Minibinder review: a Kurthia pyridoxamine 5'-phosphate oxidase N-terminal domain-containing protein

A helix-borne phenylalanine marks this site on the target, a pyridoxamine 5'-phosphate oxidase N-terminal domain-containing protein from Kurthia. Around it lie several strands and loops. None of these binders has been made or assayed, so every structure and binding effect is a prediction.

Target sequence: MTVEEHIRLVLDRASIGTLYIVQDDKPTGRYMTFKSDGATLYTVTDKDSAKLMAIEKNPNVHIILGYQPGTEYNYLEFEGKVTDVMDDQLRIKMRNFFRSVFQKEAAEVTLLKIEPSVIYLHTQDGSPAQKFVLPIQ

Starting binder, 81 residues: SKAVKEFEKVAAKVAASPNITEKSLQALAMAGFKGYAAERKKSLGKAKKFKKRVFKMAKKLSPKHEARLLQLFLARVNYLD

Predicted starting complex, target first:
């Protein structure tokens, strides 16, 4: 199984990750819910969230996706950028996923589209992370 | 509120379970999120108080179940904040 195939398996399983953004020239991080479409990640936040202003000023992000305490699951590290900030969910798959996670509380969401430049595959066996540079072959 | 009472009911069931599962942790995190959202509509102070209650309940679980529950819970509530 290739590195890319392993990455796809993690993307199919994992929705919980840590989003790191730059706020006031400092790194900040928090758990967020993500949905993948290929190598692209989507997440949502409230339309009035302070994260949106920070992302507008500096769209660079780092993400740790799919680490699950007490398991040997592979997990991913993303280096990338927020490439789009949307008030509407153009794809029904994204709308359906985030409504299942947030239910009625997802009435006024802003959708963040995140494109990676590099993905690292992490195994929990002490092996070095495997680097995968985008665009993909 | 009704959502807070439901959280306490689900939390008691999970804490008493001899076999805590990922499915039961997901259900508890969802109940926690609904309770948080309900209290937040009242005030940010009530939301903060309820979040502390969720953290206190999570400490009754094993370290790995506490970590997973809080991961699932925070990933939901951070949408609101």
């Amino acid at each position: 199984m290739t590195v890319e195939e392993h990455i796809r398996l993690v993307l199919d399983r994992a929705s919980i990750g840590t989003l790191y953004i730059v706020q006031d020239d400092k790194p900040t991080g928090r758990y967020m819910t993500f949905k993948s479409d290929g190598a692209t990640l989507y997440t949502v936040t409230d339309k009035d969230s302070a994260k949106l202003m920070a992302i507008e000023k500096n769209p660079n992000v780092h993400i740790i996706l799919g680490y699950q305490p007490g398991t040997e699951y592979n997990y991913l590290e993303f280096e990338g950028k927020v490439t789009d900030v949307m008030d509407d969910q153009l794809r029904i798959k994204m709308r359906n996923f985030f409504r299942s996670v947030f239910q009625k509380e997802a009435a006024e969401v802003t959708l963040l589209k995140i494109e990676p430049s590099v993905i690292y595959l992490h195994t929990q066996d002490g092996s070095p992370a495997q680097k995968f540079v985008l665009p993909i072959q | 509120s009704k959502a807070v009472k439901e959280f306490e009911k689900v939390a008691a069931k999970v804490a008493a379970s001899p076999n805590i599962t990922e499915k039961s942790l997901q259900a508890l995190a969802m109940a926690g999120f609904k309770g948080y959202a309900a209290e937040r509509k009242k005030s940010l102070g009530k939301a903060k108080k309820f979040k502390k209650r969720v953290f206190k309940m999570a400490k009754k679980l094993s370290p790995k179940h506490e970590a997973r529950l809080l991961q699932l819970f925070l990933a939901r509530v951070n949408y609101l904040d």

The binder's helix 2 lies against that phenylalanine, F102, and the target's neighbouring Q103 and E105. Its helix 4 runs from the target's Y67–P69 loop, across the strand holding Y31, to V44–D46. Each candidate is compared with the baseline, the best design up to that point, and all replacements are in the binder.

1. With F33→M, L74→I and A75→G, the candidate is predicted to fall far behind the baseline. It cannot be placed reliably on the target. In the baseline, F33 meets the target's F102 and E105, L74 meets its Y31, and A75 nestles against its I16, Y31 and M32. Glycine removes a methyl group and tends to loosen helices, but no single replacement can be blamed.

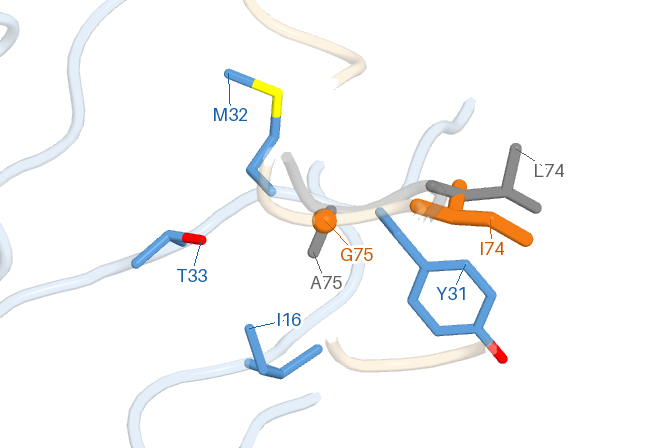
A75→G and L74→I near target I16, Y31, M32 and T33, with old side chains gray, new ones orange and target residues blue. Here and below, any dashes link polar atoms that lie close in one sampled model; the description keeps to bonds found in a majority of the models.

2. If R68→N is introduced, binding is expected to weaken. The arginine in helix 4 rests against the target's Q68, while asparagine makes no lasting contact, probably because it is too short.

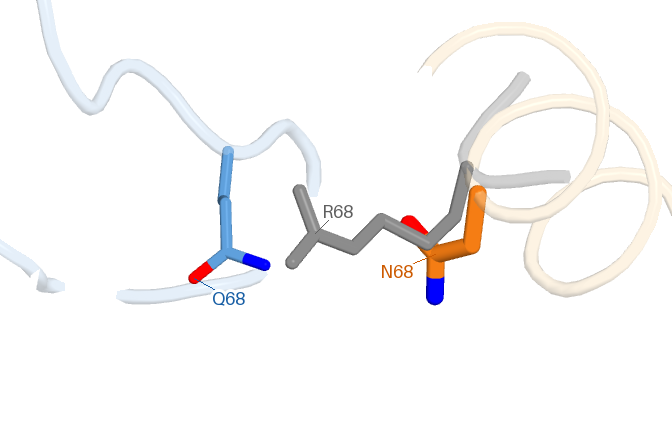
R68→N beside target Q68.

3. Here Q71→Y lowers predicted binding. The glutamine touches the target's Y31 and P69 and hydrogen-bonds to its Y67 backbone. Tyrosine keeps Y31 but turns to target I16, bonding to that backbone instead. Binder A67 and L72 lose their contacts, while binder D81 gains a backbone bond to target K51. The ring appears to cost the helix some of its hold on the loop.

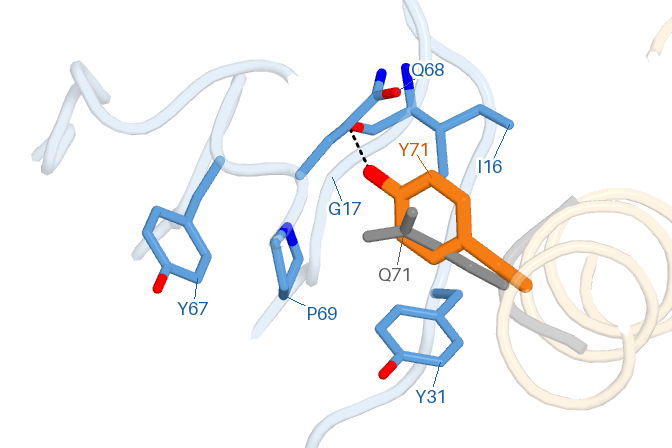
Q71→Y among target I16, Y31, Y67 and P69.

4. Once R68→L is made, the modelled interaction is undermined. Leucine loses the contact with target Q68, and binder Q71 gives up its bond to the target's Y67 backbone. A hydrophobic side chain seems a poor substitute for arginine's long, polar reach.

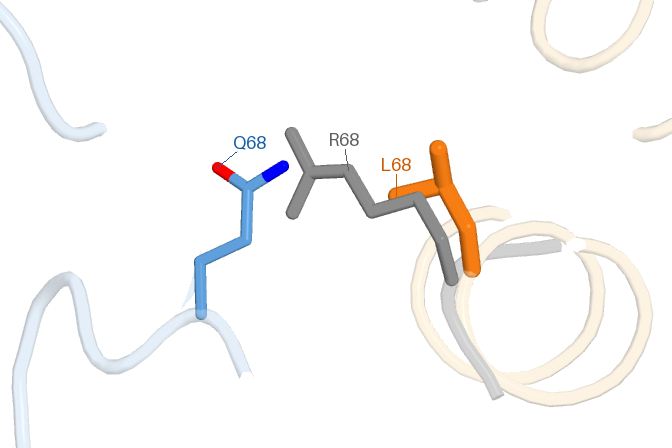
R68→L beside target Q68.

5. A candidate carrying F33→H, A67→F and R68→T should come out level with the baseline in prediction. H33 keeps the target's F102 but not its E105, F67 still meets its P69, and T68 loses its Q68. Binder R76 gains a bond to the target's V101 backbone, while binder A75 and Y79 lose target Y31 and T45, respectively. Gains and losses may cancel.

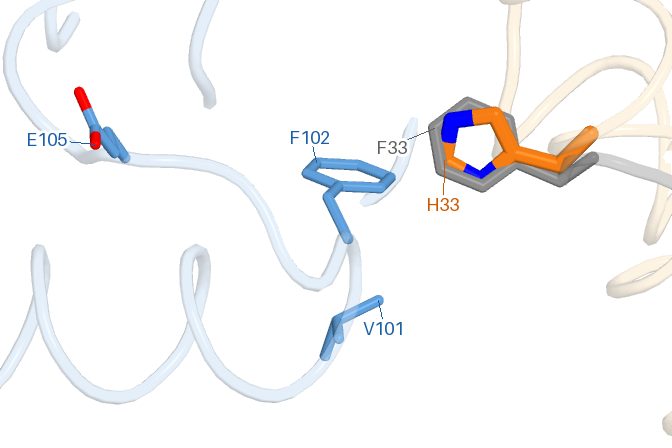
F33→H near target V101, F102 and E105.

6. Introducing A67→E, L72→A and R76→K is predicted to improve binding. E67 stays against target P69, A72 only grazes the target I16 that leucine touched, and K76 adds target V101 to the existing F102 contact. Binder E22 now hydrogen-bonds to target Q68, and the backbone of binder D81 to target K51. These added bonds may help, but the credit cannot be divided. All three replacements enter the baseline.

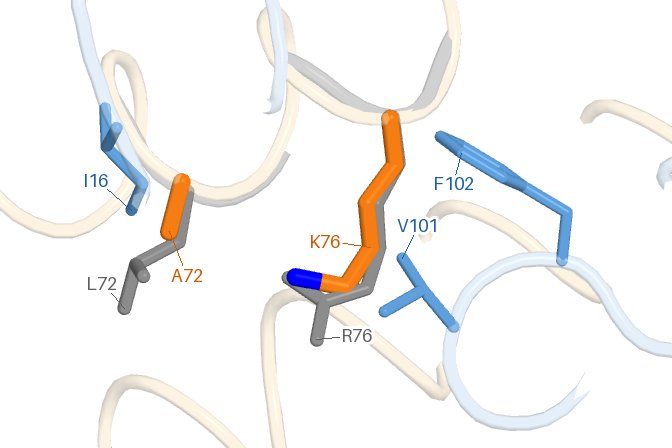
R76→K and L72→A near target I16, V101 and F102.

7. Here R68→T, this time alone, lowers computed binding. In this baseline the arginine hydrogen-bonds to target Q68 and also touches P69, and threonine does neither. Binder Q71 loses its hold on the same loop, a loss that a new bond from binder Y79 to the target's E108 backbone apparently cannot offset. The accompanying replacements may have masked this cost in candidate 5.

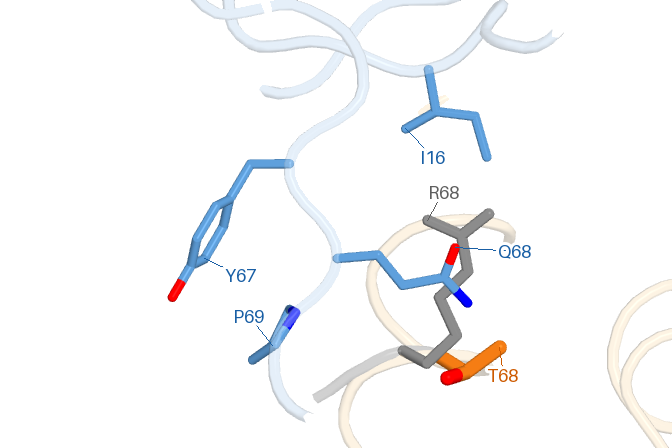
R68→T near target Y67, Q68 and P69.

8. With E67→G in place, the predicted interaction is weakened. Glycine has no side chain to lay against target P69, and the bond from binder E22 to target Q68 disappears too. Alanine, phenylalanine and glutamate all reach that proline, suggesting that the position needs some side chain, or at least better helix support than glycine offers.

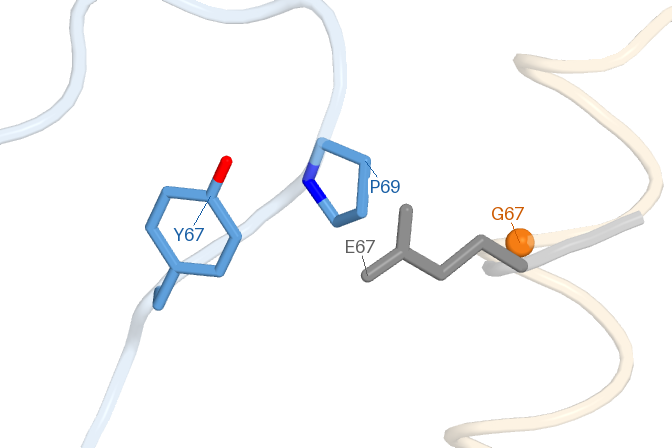
E67→G near target Y67 and P69.

9. If L80→F is tested in the model, it should come out far ahead of the baseline. At the end of helix 4, leucine only brushes target D46, and phenylalanine brushes D46, S49 and E105. Such light contacts do not explain so large a gain. F80 is carried forward.

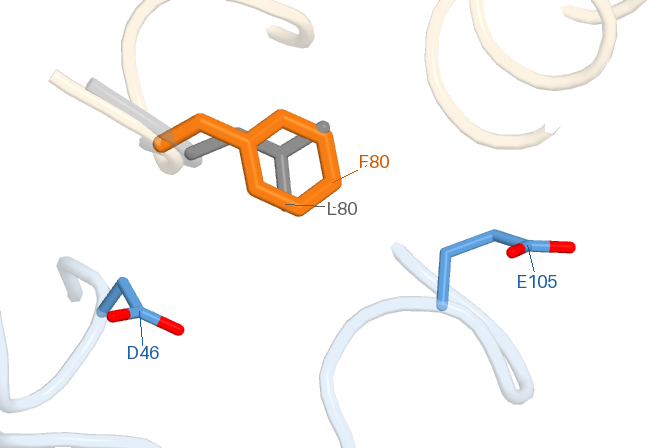
L80→F near target D46 and E105.

10. When M30→N, K76→Q and Y79→F are introduced, binding is expected to weaken. N30 loses methionine's contact with target Q103, while Q76 stays on target V101 and adds a bond to its backbone. F79 still fills the pocket lined by the target's V44, T45, F102, A106 and V109 but, lacking a hydroxyl, drops the E108 bond. Binder Q71 also leaves target P69. Any of these losses could contribute.

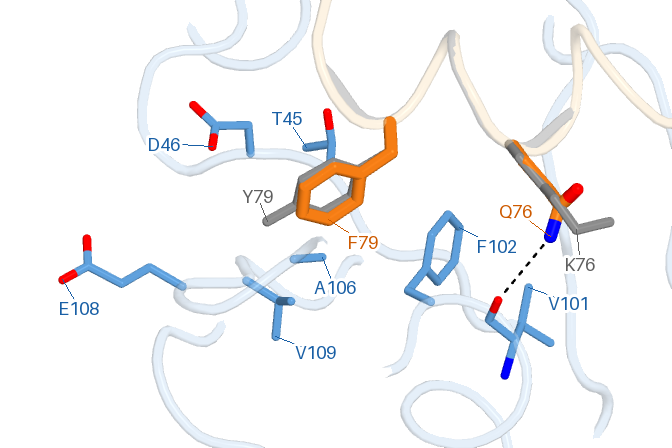
Y79→F and K76→Q near target T45, V101, F102 and E108.

11. Here N78→I sharply lowers predicted binding, and no dependable complex emerges. The asparagine, late in helix 4, lies against target R30, hydrogen-bonds to the target's Y31 backbone and bonds through its own backbone to target K51. Isoleucine's branched, nonpolar side chain cannot pair with an exposed strand backbone, which probably matters.

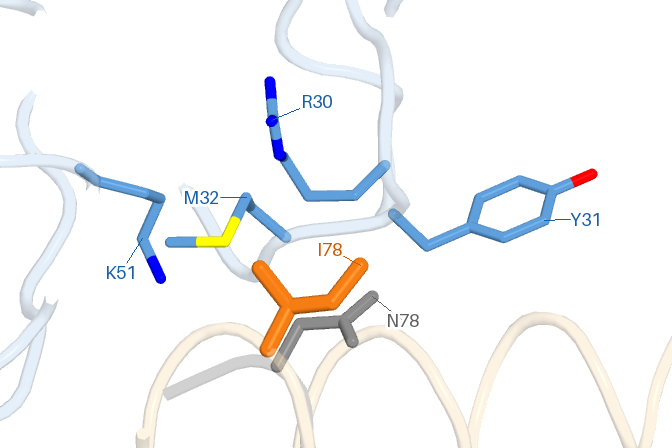
N78→I laid onto the earlier design's pose, near target R30, Y31, M32 and K51.

12. Once N78→Q is made, the modelled interaction is severely undermined. Glutamine retains the amide yet merely skims target Y31 and M32, losing asparagine's bonds. Binder K76 and Y79 also slip from target V101 and V44, respectively. One extra methylene seems enough to misplace the amide, so length appears to matter as well as polarity.

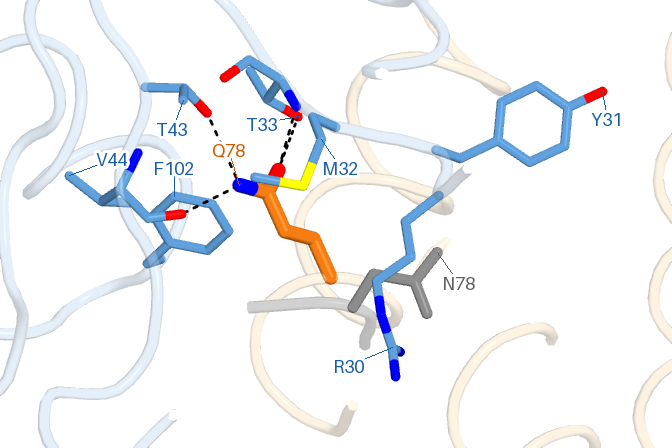
N78→Q among target R30, Y31, M32 and V44.

13. The candidate with A37→V, K76→L and Y79→F is predicted to come out behind the baseline. V37 in helix 2 loses alanine's contact with target E105, and L76 shifts from target V101 to F102. F79 trades target A106 for K104 and lacks the E108 bond. Their individual effects remain unresolved.

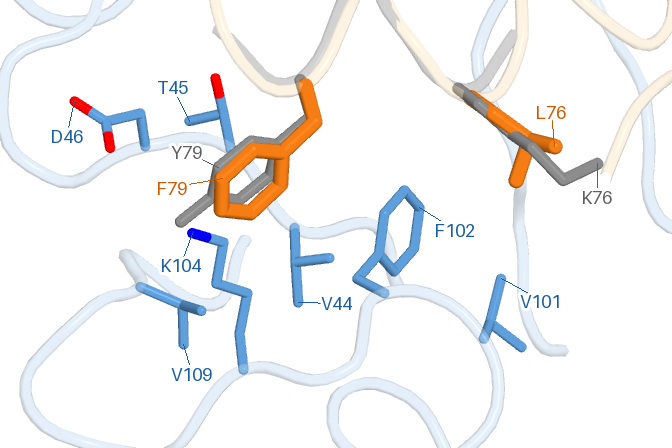
Y79→F and K76→L near target V44, V101, F102 and K104.

14. If Y79→A is introduced, predicted binding weakens drastically, leaving the binder's placement uncertain. Tyrosine occupies the pocket between the target's V44 and F102, with its backbone bonded to target T45 and D46. A lone methyl group probably leaves too much of that largely nonpolar space empty.

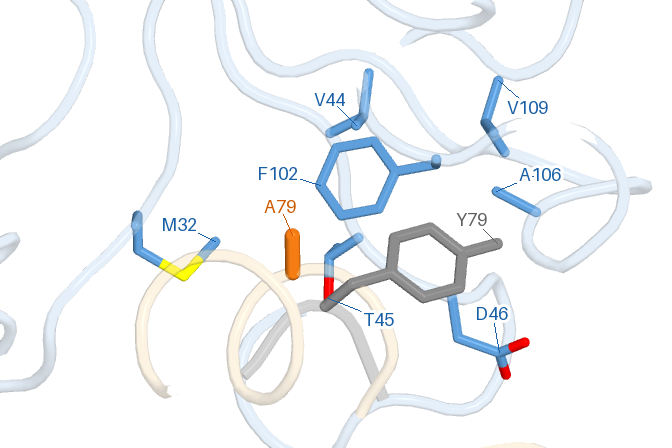
Y79→A laid onto the earlier design's pose, near target V44, T45, D46 and F102.

15. Here A15→L, K76→L and Y79→F together lower computed binding. Position 15, in helix 1, makes no persistent target contact with either side chain. L76 and F79 rearrange as in candidate 13, which casts suspicion on that shared pair without separating its members.

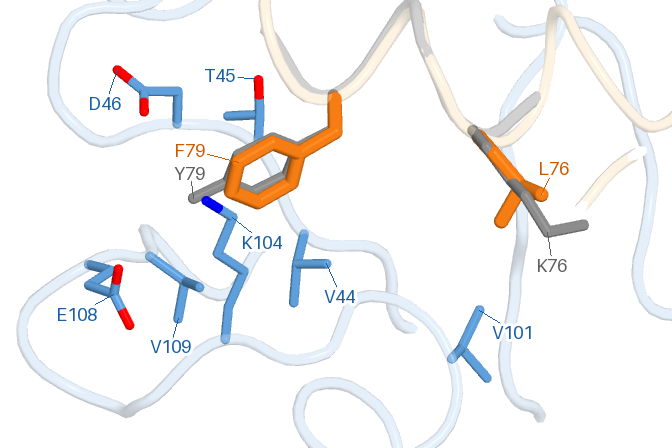
Y79→F and K76→L near target V44, V101, K104 and E108.

16. Once Y79→V is made, the predicted interaction is strengthened. Valine gives up target V109 and the E108 bond, but keeps V44, T45, F102 and A106, along with the backbone bonds to T45 and D46. Binder F80 now settles against target A106. The hydroxyl is therefore dispensable in the model, and valine may supply enough bulk, unlike alanine, while letting F80 approach. V79 joins the baseline.

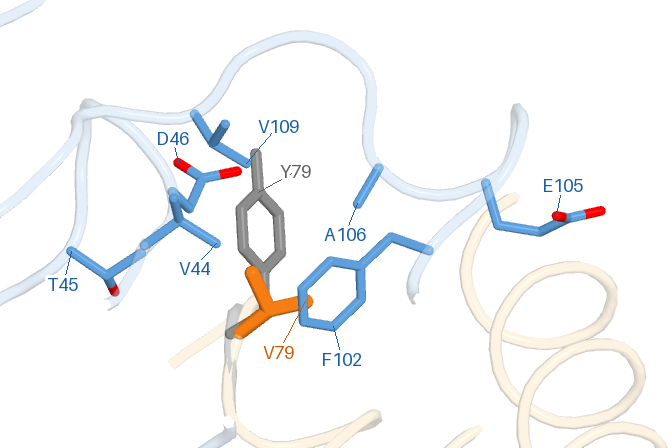
Y79→V among target V44, T45, D46, F102 and A106.

17. With F33→I, K34→D and F80→L, the candidate is expected to land far behind the baseline. No trustworthy binding arrangement is found. In the baseline, F33 meets target F102, K34 bonds to target Q103, and both join F80 against target E105. Aspartate may repel that glutamate, and leucine reverses the gain from candidate 9, but the three effects cannot be separated here.

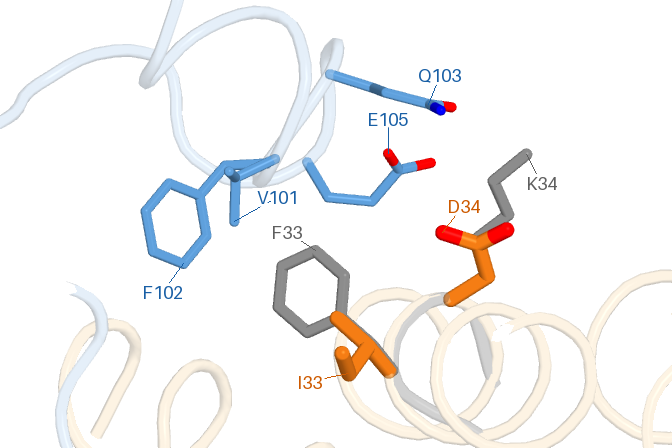
F33→I and K34→D laid onto the earlier design's pose, near target F102, Q103 and E105.

The best design overall is candidate 16, carrying A67→E, L72→A, R76→K, Y79→V and L80→F. It is predicted to bind far better than the start, with a confidently modelled interface.

Final binder: SKAVKEFEKVAAKVAASPNITEKSLQALAMAGFKGYAAERKKSLGKAKKFKKRVFKMAKKLSPKHEERLLQAFLAKVNVFD

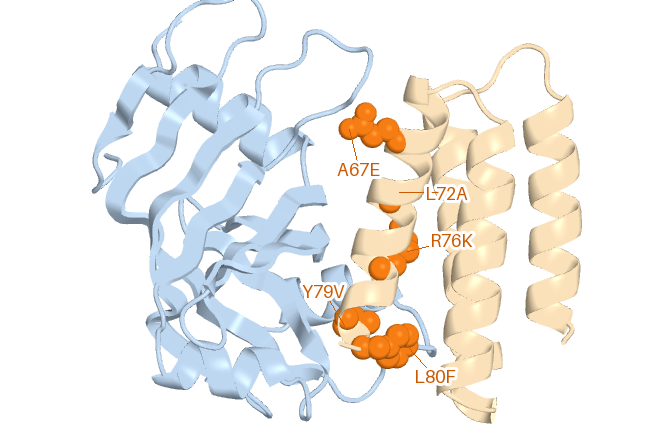
The final complex, with the target pale blue, the binder pale orange and side chains that differ from the start as orange spheres.

The predictions favor a binder anchored by the end of helix 4. They call for asparagine at binder position 78 to pair with the target's Y31 backbone, a compact hydrophobic valine at 79 between the target's V44 and F102, and phenylalanine at 80 beside its E105 and A106. At the target's Y67–P69 loop, they favor binder Q71 for its backbone-directed amide, R68 for its polar reach, and a side chain such as glutamate at 67.

Binder M30, F33, K34, A37, L74, A75 and K76 complete the main contact surface and are reasonable to retain, though each changes only in combination with others. The replacements that the predictions most clearly disfavor are isoleucine or glutamine at 78 and alanine at 79, followed by shorter side chains at 68, tyrosine at 71 and glycine at 67.